# Editing a nanobody against RNA polymerase subunit sigma-54

The target is RNA polymerase subunit sigma-54 from the Bacteroidota/Chlorobiota group.

Target sequence: MSRLRLLVFLLVSLLWLQEAPAQPAGRTLGVGGQVGAPAGVTFKLYRPGTSPLPGYRPDALSVLASWDLGDAFHLHAHLVRERPIPDSPLNYYLGPGAVLGIEGDGLGLGVGGLFGVNFFRERFEVFLELAPRLNLLPATRGHLDAGVGLRYYL

Starting nanobody, numbered sequentially along the chain: QVQLVESGGGSVQAGGSLRLSCAASGVTPSTIRMGWFRQAPGKQREFVAAISLEFGITYYADSVKGRFTITRDNAKNTMYLQMDSLKPEDTAVYYCNALRLLGFSAAEHYWGQGTQVTVSS

In silico complex, binder last:
Amino acid sequence: MSRLRLLVFLLVSLLWLQEAPAQPAGRTLGVGGQVGAPAGVTFKLYRPGTSPLPGYRPDALSVLASWDLGDAFHLHAHLVRERPIPDSPLNYYLGPGAVLGIEGDGLGLGVGGLFGVNFFRERFEVFLELAPRLNLLPATRGHLDAGVGLRYYL
Amino acid sequence: QVQLVESGGGSVQAGGSLRLSCAASGVTPSTIRMGWFRQAPGKQREFVAAISLEFGITYYADSVKGRFTITRDNAKNTMYLQMDSLKPEDTAVYYCNALRLLGFSAAEHYWGQGTQVTVSS
């Protein structure tokens, strides 16, 4: 079992410790990593100042930057609302978003949603996410992204 | 595990056409591209064409742009390489390839057995 797979397993196991508060008070920006499809570097910004969706007030902006060893770079952005799960140390979040892909000299664009579950302990967030989307360019195609990861709040 | 089986190779005269097929099984969500490489006798394996599985974006080596077309049938998990205006320098063993990501920085290539393409003048 690779070190990364072992780390992911250990992080998921920590969810059973059941002691975490909600989002760390006074810290609005988390930076971390995600493994899955896709894998990459993730940012989560609580209380974003503006929303491109009229009347929609998100709790956080979630960003994922993913690239491979070839010529592909994907940027995911979602505006999510986050709520505690009753009688649980976990929270859930969901909201709309988009994906921009740059692959060689081609461009991809998709829109969709993000659903996640997270657990906070001190400055750390452990999360699991599912993100269904509809790719619109270059052709219409459904796609499902999924991953697990860790963020550290600055 | 991704398994790849090529077919459609053969001999043609210069200016002719061939269509290669690659049947894939075990394709996973972490499989991000499929494509074709070729190797002529005494030369290193070189990239020919690829198609992204996520967006369907196509990639071509400069030597084959405008002559070769890569497509994929998602329902059959089969990839095709249409080769038109073939030249003697296109003579090679053509290998189907799949690229699978294994997390942050690890990648794994899967290869077929190869199919011979011969273009005579």
């Amino acid at each position: 079992m690779s070190r990364l797979r072992l780390l992911v397993f250990l992080l998921v196991s920590l969810l059973w410790l059941q002691e975490a508060p909600a989002q760390p008070a006074g810290r609005t920006l988390g930076v971390g990593g995600q493994v899955g499809a896709p894998a990459g570097v993730t940012f989560k910004l609580y209380r974003p100042g503006t929303s491109p969706l009229p009347g929609y007030r998100p709790d956080a902006l979630s960003v994922l930057a993913s690239w491979d060893l070839g010529d592909a770079f994907h940027l995911h952005a979602h505006l999510v609302r986050e709520r505690p799960i009753p009688d649980s140390p976990l929270n859930y979040y969901l909201g709309p978003g988009a994906v921009l892909g740059i692959e060689g000299d081609g461009l991809g664009l998709g829109v969709g949603g993000l659903f996640g579950v997270n657990f906070f302990r001190e400055r750390f967030e452990v999360f699991l996410e599912l993100a269904p989307r509809l790719n619109l360019l270059p052709a219409t195609r459904g796609h499902l992204d999924a991953g697990v990861g860790l963020r550290y709040y600055l | 595990q991704v398994q790849l089986v090529e077919s459609g190779g053969g001999s043609v005269q210069a200016g002719g056409s061939l269509r290669l097929s690659c049947a894939a099984s075990g394709v996973t969500p972490s499989t991000i591209r499929m494509g074709w490489f070729r190797q002529a006798p005494g030369k290193q394996r070189e990239f020919v064409a690829a198609i992204s599985l996520e967006f369907g974006i196509t990639y071509y080596a400069d030597s084959v742009k405008g002559r070769f077309t890569i497509t994929r049938d998602n329902a059959k998990n089969t990839m095709y390489l249409q080769m038109d205006s073939l030249k003697p320098e296109d003579t090679a063993v053509y290998y189907c390839n799949a690229l699978r990501l294994l997390g942050f920085s690890a990648a794994e290539h899967y290869w077929g057995q190869g199919t011979q393409v011969t273009v005579s003048s």

Every structure and binding outcome here comes from computation, and none has been measured.

## Mutant 1: Arg33Gly/Ser105Lys

The starting nanobody is the first baseline. Its Arg33, in CDR1, forms a salt bridge with target Asp68, while Ser105, in CDR3, grazes target Leu69. With glycine and lysine in their places, predicted binding is reduced. The mutant has no reliable docking position. Losing the salt bridge is a plausible cause, although the lysine may also contribute.

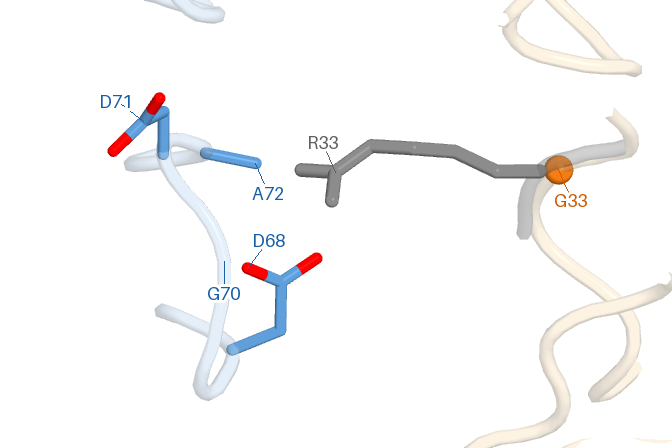
Arg33Gly overlaid on the baseline pose near target Asp68 and Asp71, with the old side chain gray, the new residue orange and target residues blue. Here and below, any dashes link polar atoms that lie close in one sampled model; some don't hold up in repeat predictions, and the text doesn't count them.

## Mutant 2: Phe55Thr

Phe55, in CDR2, lies against target His74, Val99, Gly101, Gly108, Leu109 and Asn135. Threonine here reduces predicted binding and leaves the pose uncertain. Glycines in a strand leave room for a broad ring to approach the backbone, and threonine is probably too small to fill that space.

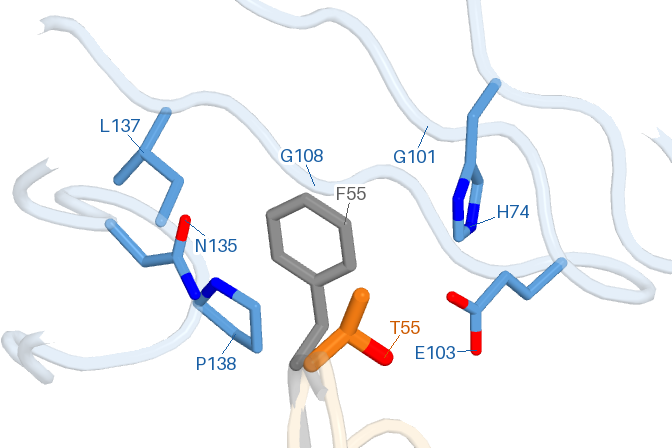
Phe55Thr overlaid on the baseline pose among target His74, Gly101, Gly108 and Asn135.

## Mutant 3: Tyr59Leu

Tyr59, in CDR2, hydrogen-bonds to target Glu103 and rests against both it and Gly104. Predicted binding is reduced with leucine, and no dependable complex emerges. Leucine lacks both the ring and the hydroxyl, so it is likely a poorer partner for the carboxylate.

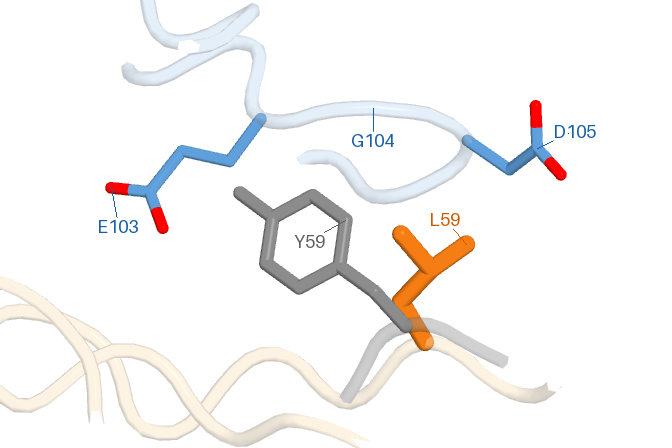
Tyr59Leu beside target Glu103, Gly104 and Asp105.

## Mutant 4: Ile32Tyr/Arg33Ser/Phe55Ala/Ile57Tyr

In CDR1, Ile32 and Arg33 both contact target Asp68. In CDR2, Phe55 covers the surface around target Gly101, and Ile57 touches target Glu103, Gly106, Leu107 and Pro138. Together the edits reduce predicted binding. The nanobody cannot be placed with confidence, perhaps because the ring and the salt bridge are gone, but the new tyrosines could also fit poorly.

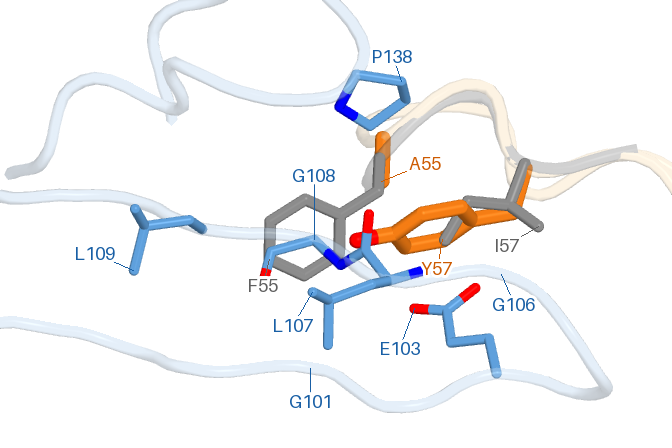
Phe55Ala and Ile57Tyr overlaid on the baseline pose near target Gly101, Leu107 and Pro138.

## Mutant 5: Arg33His/Leu102Lys/Phe104Tyr/Ser105Pro

Arg33 pairs with target Asp68. In CDR3, Leu102 has no lasting contact, Phe104 meets target Gly40, and Ser105 brushes target Leu69. Predicted binding is reduced, with no clear pose. Histidine is shorter than arginine and mostly neutral, while proline restricts the loop backbone. Either could matter, but no edit is isolated.

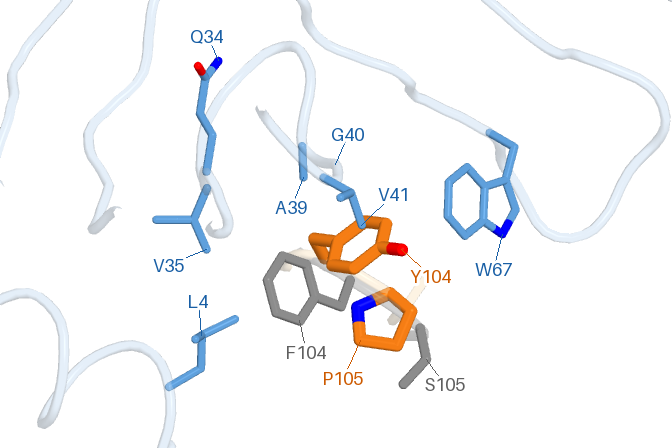
Phe104Tyr and Ser105Pro overlaid on the baseline pose near target Ala39, Gly40 and Trp67.

## Mutant 6: Phe55His

Histidine replaces the CDR2 phenyl ring that sits over target Val99, Gly101 and Gly108. The result is reduced predicted binding and an unresolved pose. Aromatic character alone seems insufficient, as the smaller, more polar ring probably suits this largely nonpolar patch less well.

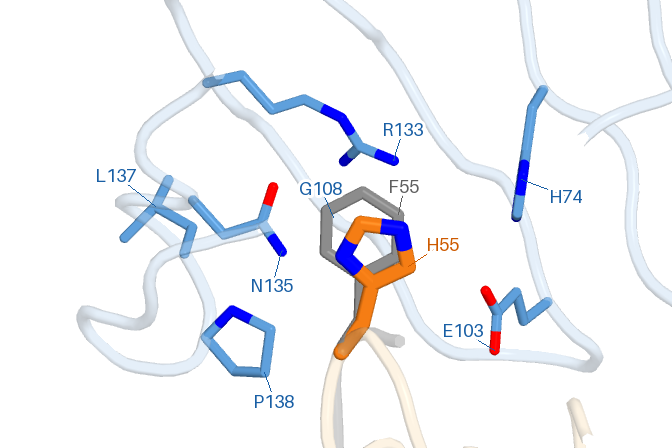
Phe55His overlaid on the baseline pose near target His74, Gly108 and Asn135.

## Mutant 7: Phe55Asp

Aspartate replaces the same ring, whose neighbors also include target His74 and Leu109. Predicted binding is reduced, and the mutant finds no convincing placement. Burying a charge is costly, but the threonine and histidine results suggest a shared cause in the loss of a large hydrophobic surface.

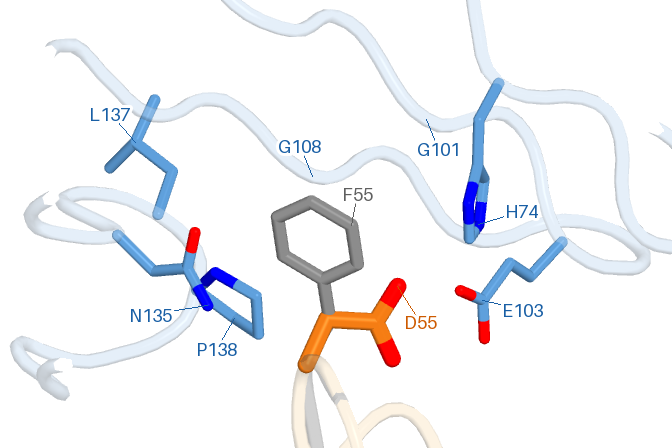
Phe55Asp overlaid on the baseline pose near target His74, Gly101 and Glu103.

## Mutant 8: Pro29Phe/Ser52Ala

Pro29, in CDR1, lightly touches target Ala37, and Ser52, in CDR2, hydrogen-bonds to target Glu103. This pair of edits reduces predicted binding. The pose is too uncertain to show new contacts. Removing the serine hydroxyl, adding bulk to CDR1, or both could be responsible.

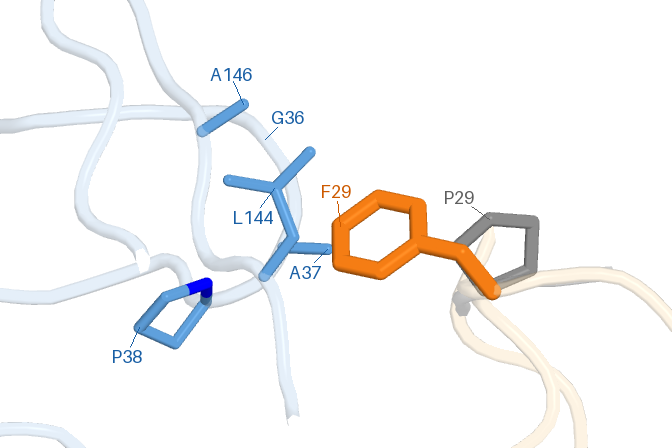
Pro29Phe overlaid on the baseline pose near target Gly36, Ala37 and Pro38.

## Mutant 9: Arg100Glu

Arg100, in CDR3, has no persistent partner on the target. Reversing its charge leaves predicted binding essentially unchanged, so the starting nanobody remains the baseline. Glutamate also finds no partner, which probably explains the tolerance. Nanobody Arg33 gains packing and a hydrogen bond with the backbone of target Gly70, without evident benefit.

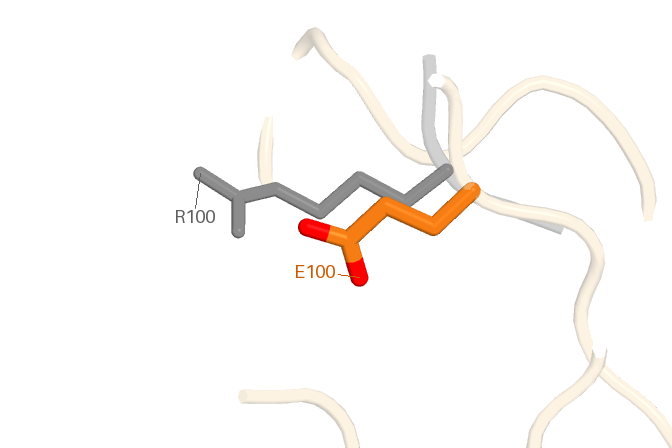
Arg100Glu, with no target residue near enough to draw.

## Mutant 10: Gly56Asp

Gly56 sits in CDR2 between Phe55 and Ile57 and makes no stable target contact. With aspartate, predicted binding is greatly improved, and this mutant becomes the baseline.

Asp56 lies against target Arg141 and forms a salt bridge with it. Nanobody Arg72, in the framework, now also packs against that arginine, and Phe55 takes over from Glu54 in packing against target Arg133. The new charge pair is the likely source of the gain, and it may also offset repulsion between nanobody Arg72 and target Arg141.

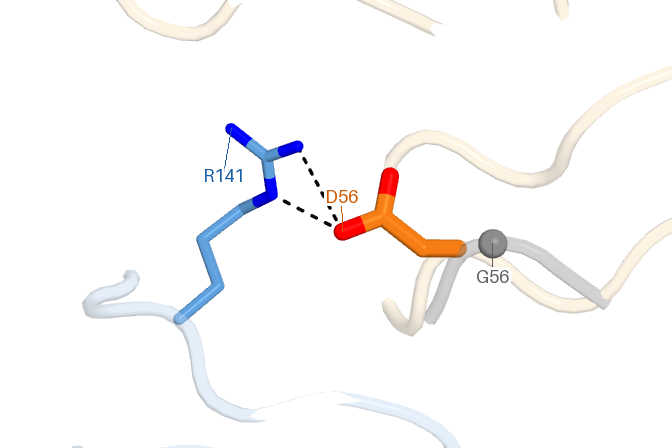
Gly56Asp beside target Arg141.

## Mutant 11: Arg33Ser/Asp56Gly

In the new baseline, Arg33 forms salt bridges with target Asp68 and Asp71, while Asp56 pairs with target Arg141. Predicted binding is sharply reduced, and the pose becomes unreliable. Returning to glycine presumably undoes the previous gain, so any separate cost of Ser33 cannot be judged.

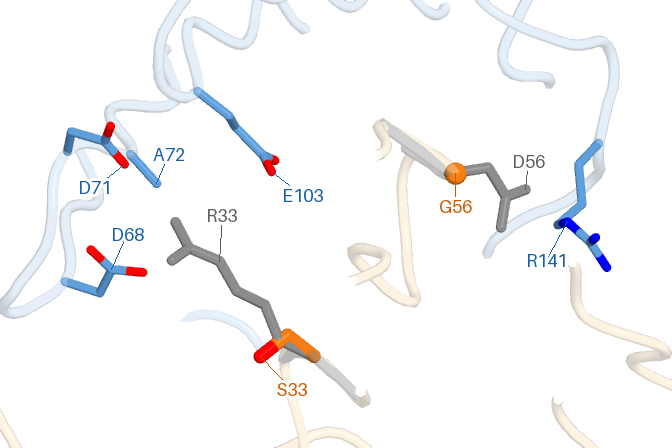
Arg33Ser/Asp56Gly overlaid on the baseline pose near target Asp68, Asp71 and Arg141.

## Mutant 12: Glu54Ile/Phe55Leu

Glu54, in CDR2, touches target His74, forms a salt bridge with Arg133, makes a backbone hydrogen bond with Asn135, and lies near the like-charged Asp145. Nanobody Phe55 covers the adjoining strand surface. The edits leave predicted binding greatly reduced.

Ile54 keeps the contacts with target His74 and Asn135 but loses the salt bridge. Leu55 occupies the ring's site without reaching target Val99 or Arg133. Incomplete filling would fit the earlier Phe55 results, though either edit may carry the cost.

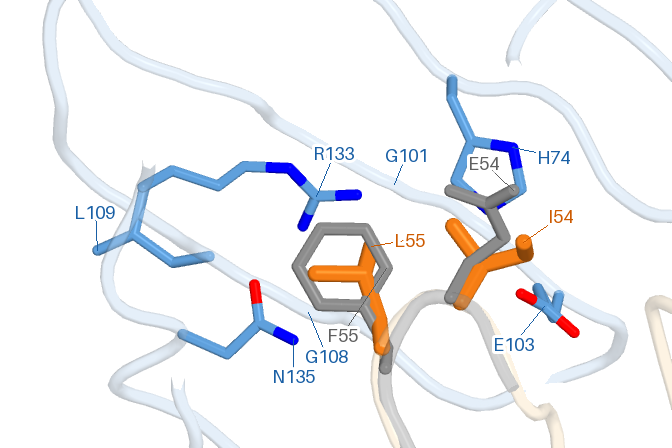
Glu54Ile/Phe55Leu among target His74, Gly101, Arg133 and Asn135.

## Mutant 13: Glu54Ala/Leu102Ser

Glu54 pairs with target Arg133 close to the target's acidic Asp145, whereas Leu102, in CDR3, has no regular contact. Predicted binding is improved, and both edits join the baseline.

Ala54 makes backbone hydrogen bonds with target Arg133 and Asn135, and Ser102 stays unengaged. Nanobody Phe55 reaches target Leu100, Arg72 trades packing for a backbone hydrogen bond with target Arg141, and Phe104 leaves target Ala39 and Gly40. The Glu54 salt bridge is thus dispensable here. Relief of charge repulsion may outweigh its loss, but an indirect effect of Ser102 is also possible.

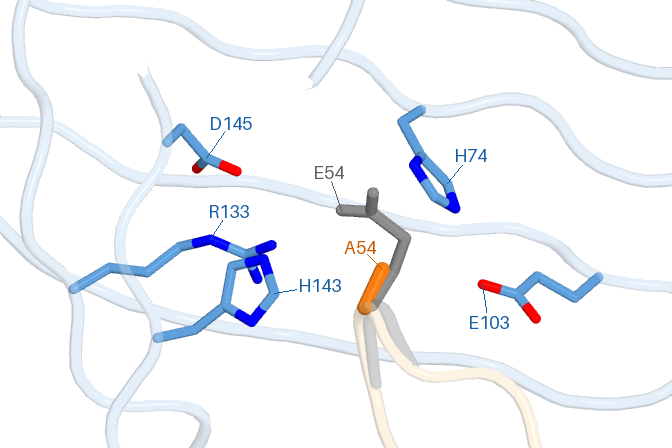
Glu54Ala near target His74, Arg133 and Asp145.

## Mutant 14: Ser52Arg

The small hydroxyl of Ser52 hydrogen-bonds to target Glu103. Arginine reduces predicted binding, even though it forms salt bridges with target Asp68 and Glu103. Nanobody Arg33 loses its bridge to target Asp71, and Phe55 loses contact with target His74 and Leu100. The long side chain appears to gain its own contacts by disturbing those of its neighbors.

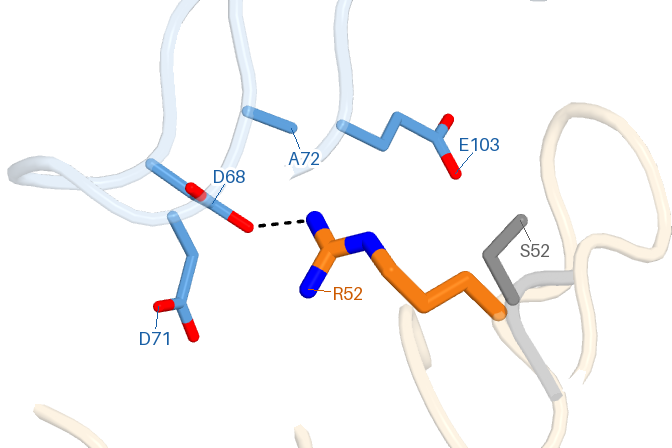
Ser52Arg near target Asp68, Asp71 and Glu103.

## Mutant 15: Leu53Val

Leu53, in CDR2, only skims target His143. Predicted binding is about the same with valine, and the edit is not kept. Val53 makes the same marginal contact, suggesting that little depends on the exact shape of this side chain.

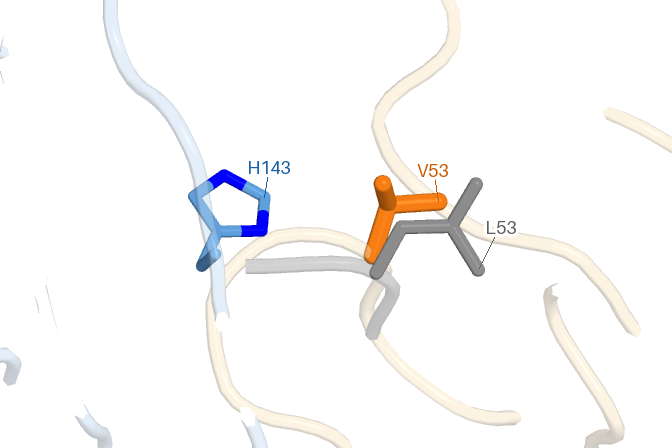
Leu53Val beside target His143.

## Mutant 16: Ile32Arg

Ile32, in CDR1, sets a nonpolar side chain against target Asp68. Arginine leaves predicted binding effectively unchanged, and the baseline stands. Arg32 forms a salt bridge with that aspartate, and nanobody Arg72 again packs against target Arg141. The cost of stripping water from the charges may cancel the benefit of pairing them.

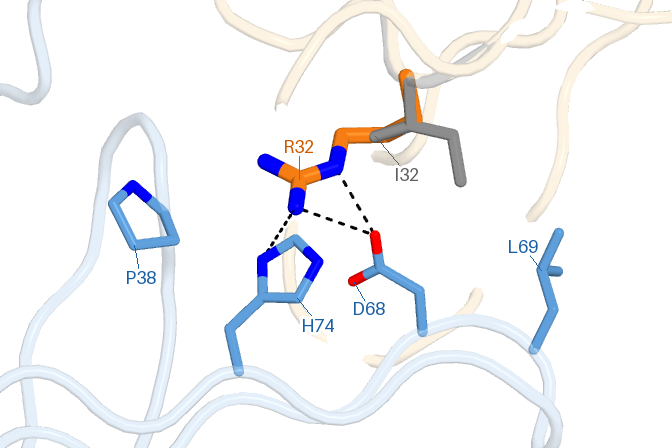
Ile32Arg near target Pro38, Asp68 and Leu69.

## Mutant 17: Pro29Gly/Ile32Arg/Leu101Ser/Ser105Gly

In CDR1, Pro29 grazes target Ala37 and Ile32 rests on target Asp68. In CDR3, Leu101 lies against target Leu69, while Ser105 has no consistent contact. The combination improves predicted binding and becomes the baseline.

Arg32 forms a salt bridge with target Asp68, and Ser101 hydrogen-bonds to the same residue. Nanobody Arg32 and Arg33 both lean on target Leu69, while Phe55 loses target Leu100. Neither glycine adds a contact. Since Ile32Arg alone makes little difference, the gain seems to need at least one other edit, perhaps through the serine's hydrogen bond or greater loop flexibility.

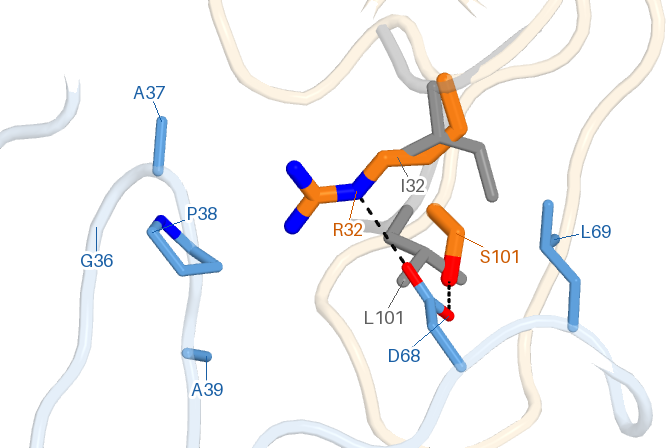
Ile32Arg and Leu101Ser near target Pro38, Asp68 and Leu69.

## What the predictions favor

Mutant 17 is the best design overall, with predicted binding greatly improved over the start. It carries Pro29Gly/Ile32Arg/Glu54Ala/Gly56Asp/Leu101Ser/Leu102Ser/Ser105Gly.

Final sequence: QVQLVESGGGSVQAGGSLRLSCAASGVTGSTRRMGWFRQAPGKQREFVAAISLAFDITYYADSVKGRFTITRDNAKNTMYLQMDSLKPEDTAVYYCNALRSSGFGAAEHYWGQGTQVTVSS

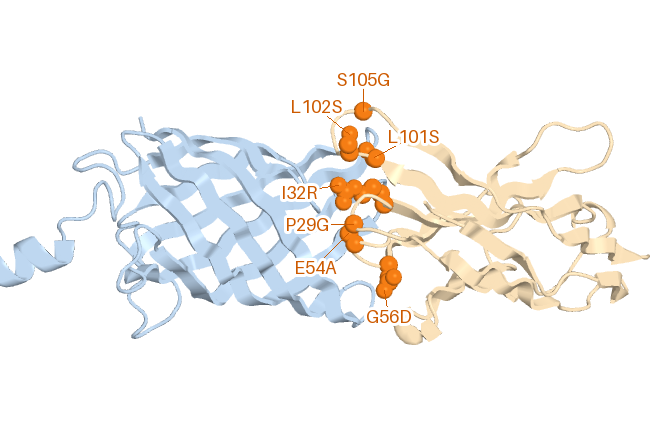
The final complex, with the target pale blue, the nanobody pale orange and side chains that differ from the start as orange spheres.

CDR2 carries much of the modelled interface. The predictions favor a large hydrophobic ring at nanobody position 55, over target Gly101 and Gly108, and aspartate at position 56, facing target Arg141. That aspartate is the only edit to give a gain on its own. Target Glu103 is well served by the hydroxyls of nanobody Ser52 and Tyr59, with Ile57 packed alongside. Position 54 can be small and neutral, holding the target through backbone hydrogen bonds.

Around target Asp68 and Asp71, the predictions favor positive charges and hydrogen-bond donors, supplied by nanobody Arg32, Arg33 and Ser101, although the support comes from combined edits. Nanobody positions 53 and 100 tolerate the substitutions tried.

The changes to avoid are a smaller or polar residue at position 55, glycine at 56, leucine at 59, a bulky arginine at 52 and probably the removal of Arg33. An added salt bridge does not guarantee better predicted binding, and it seems most useful where it engages an unpaired target charge while leaving the packing of nanobody Phe55 intact.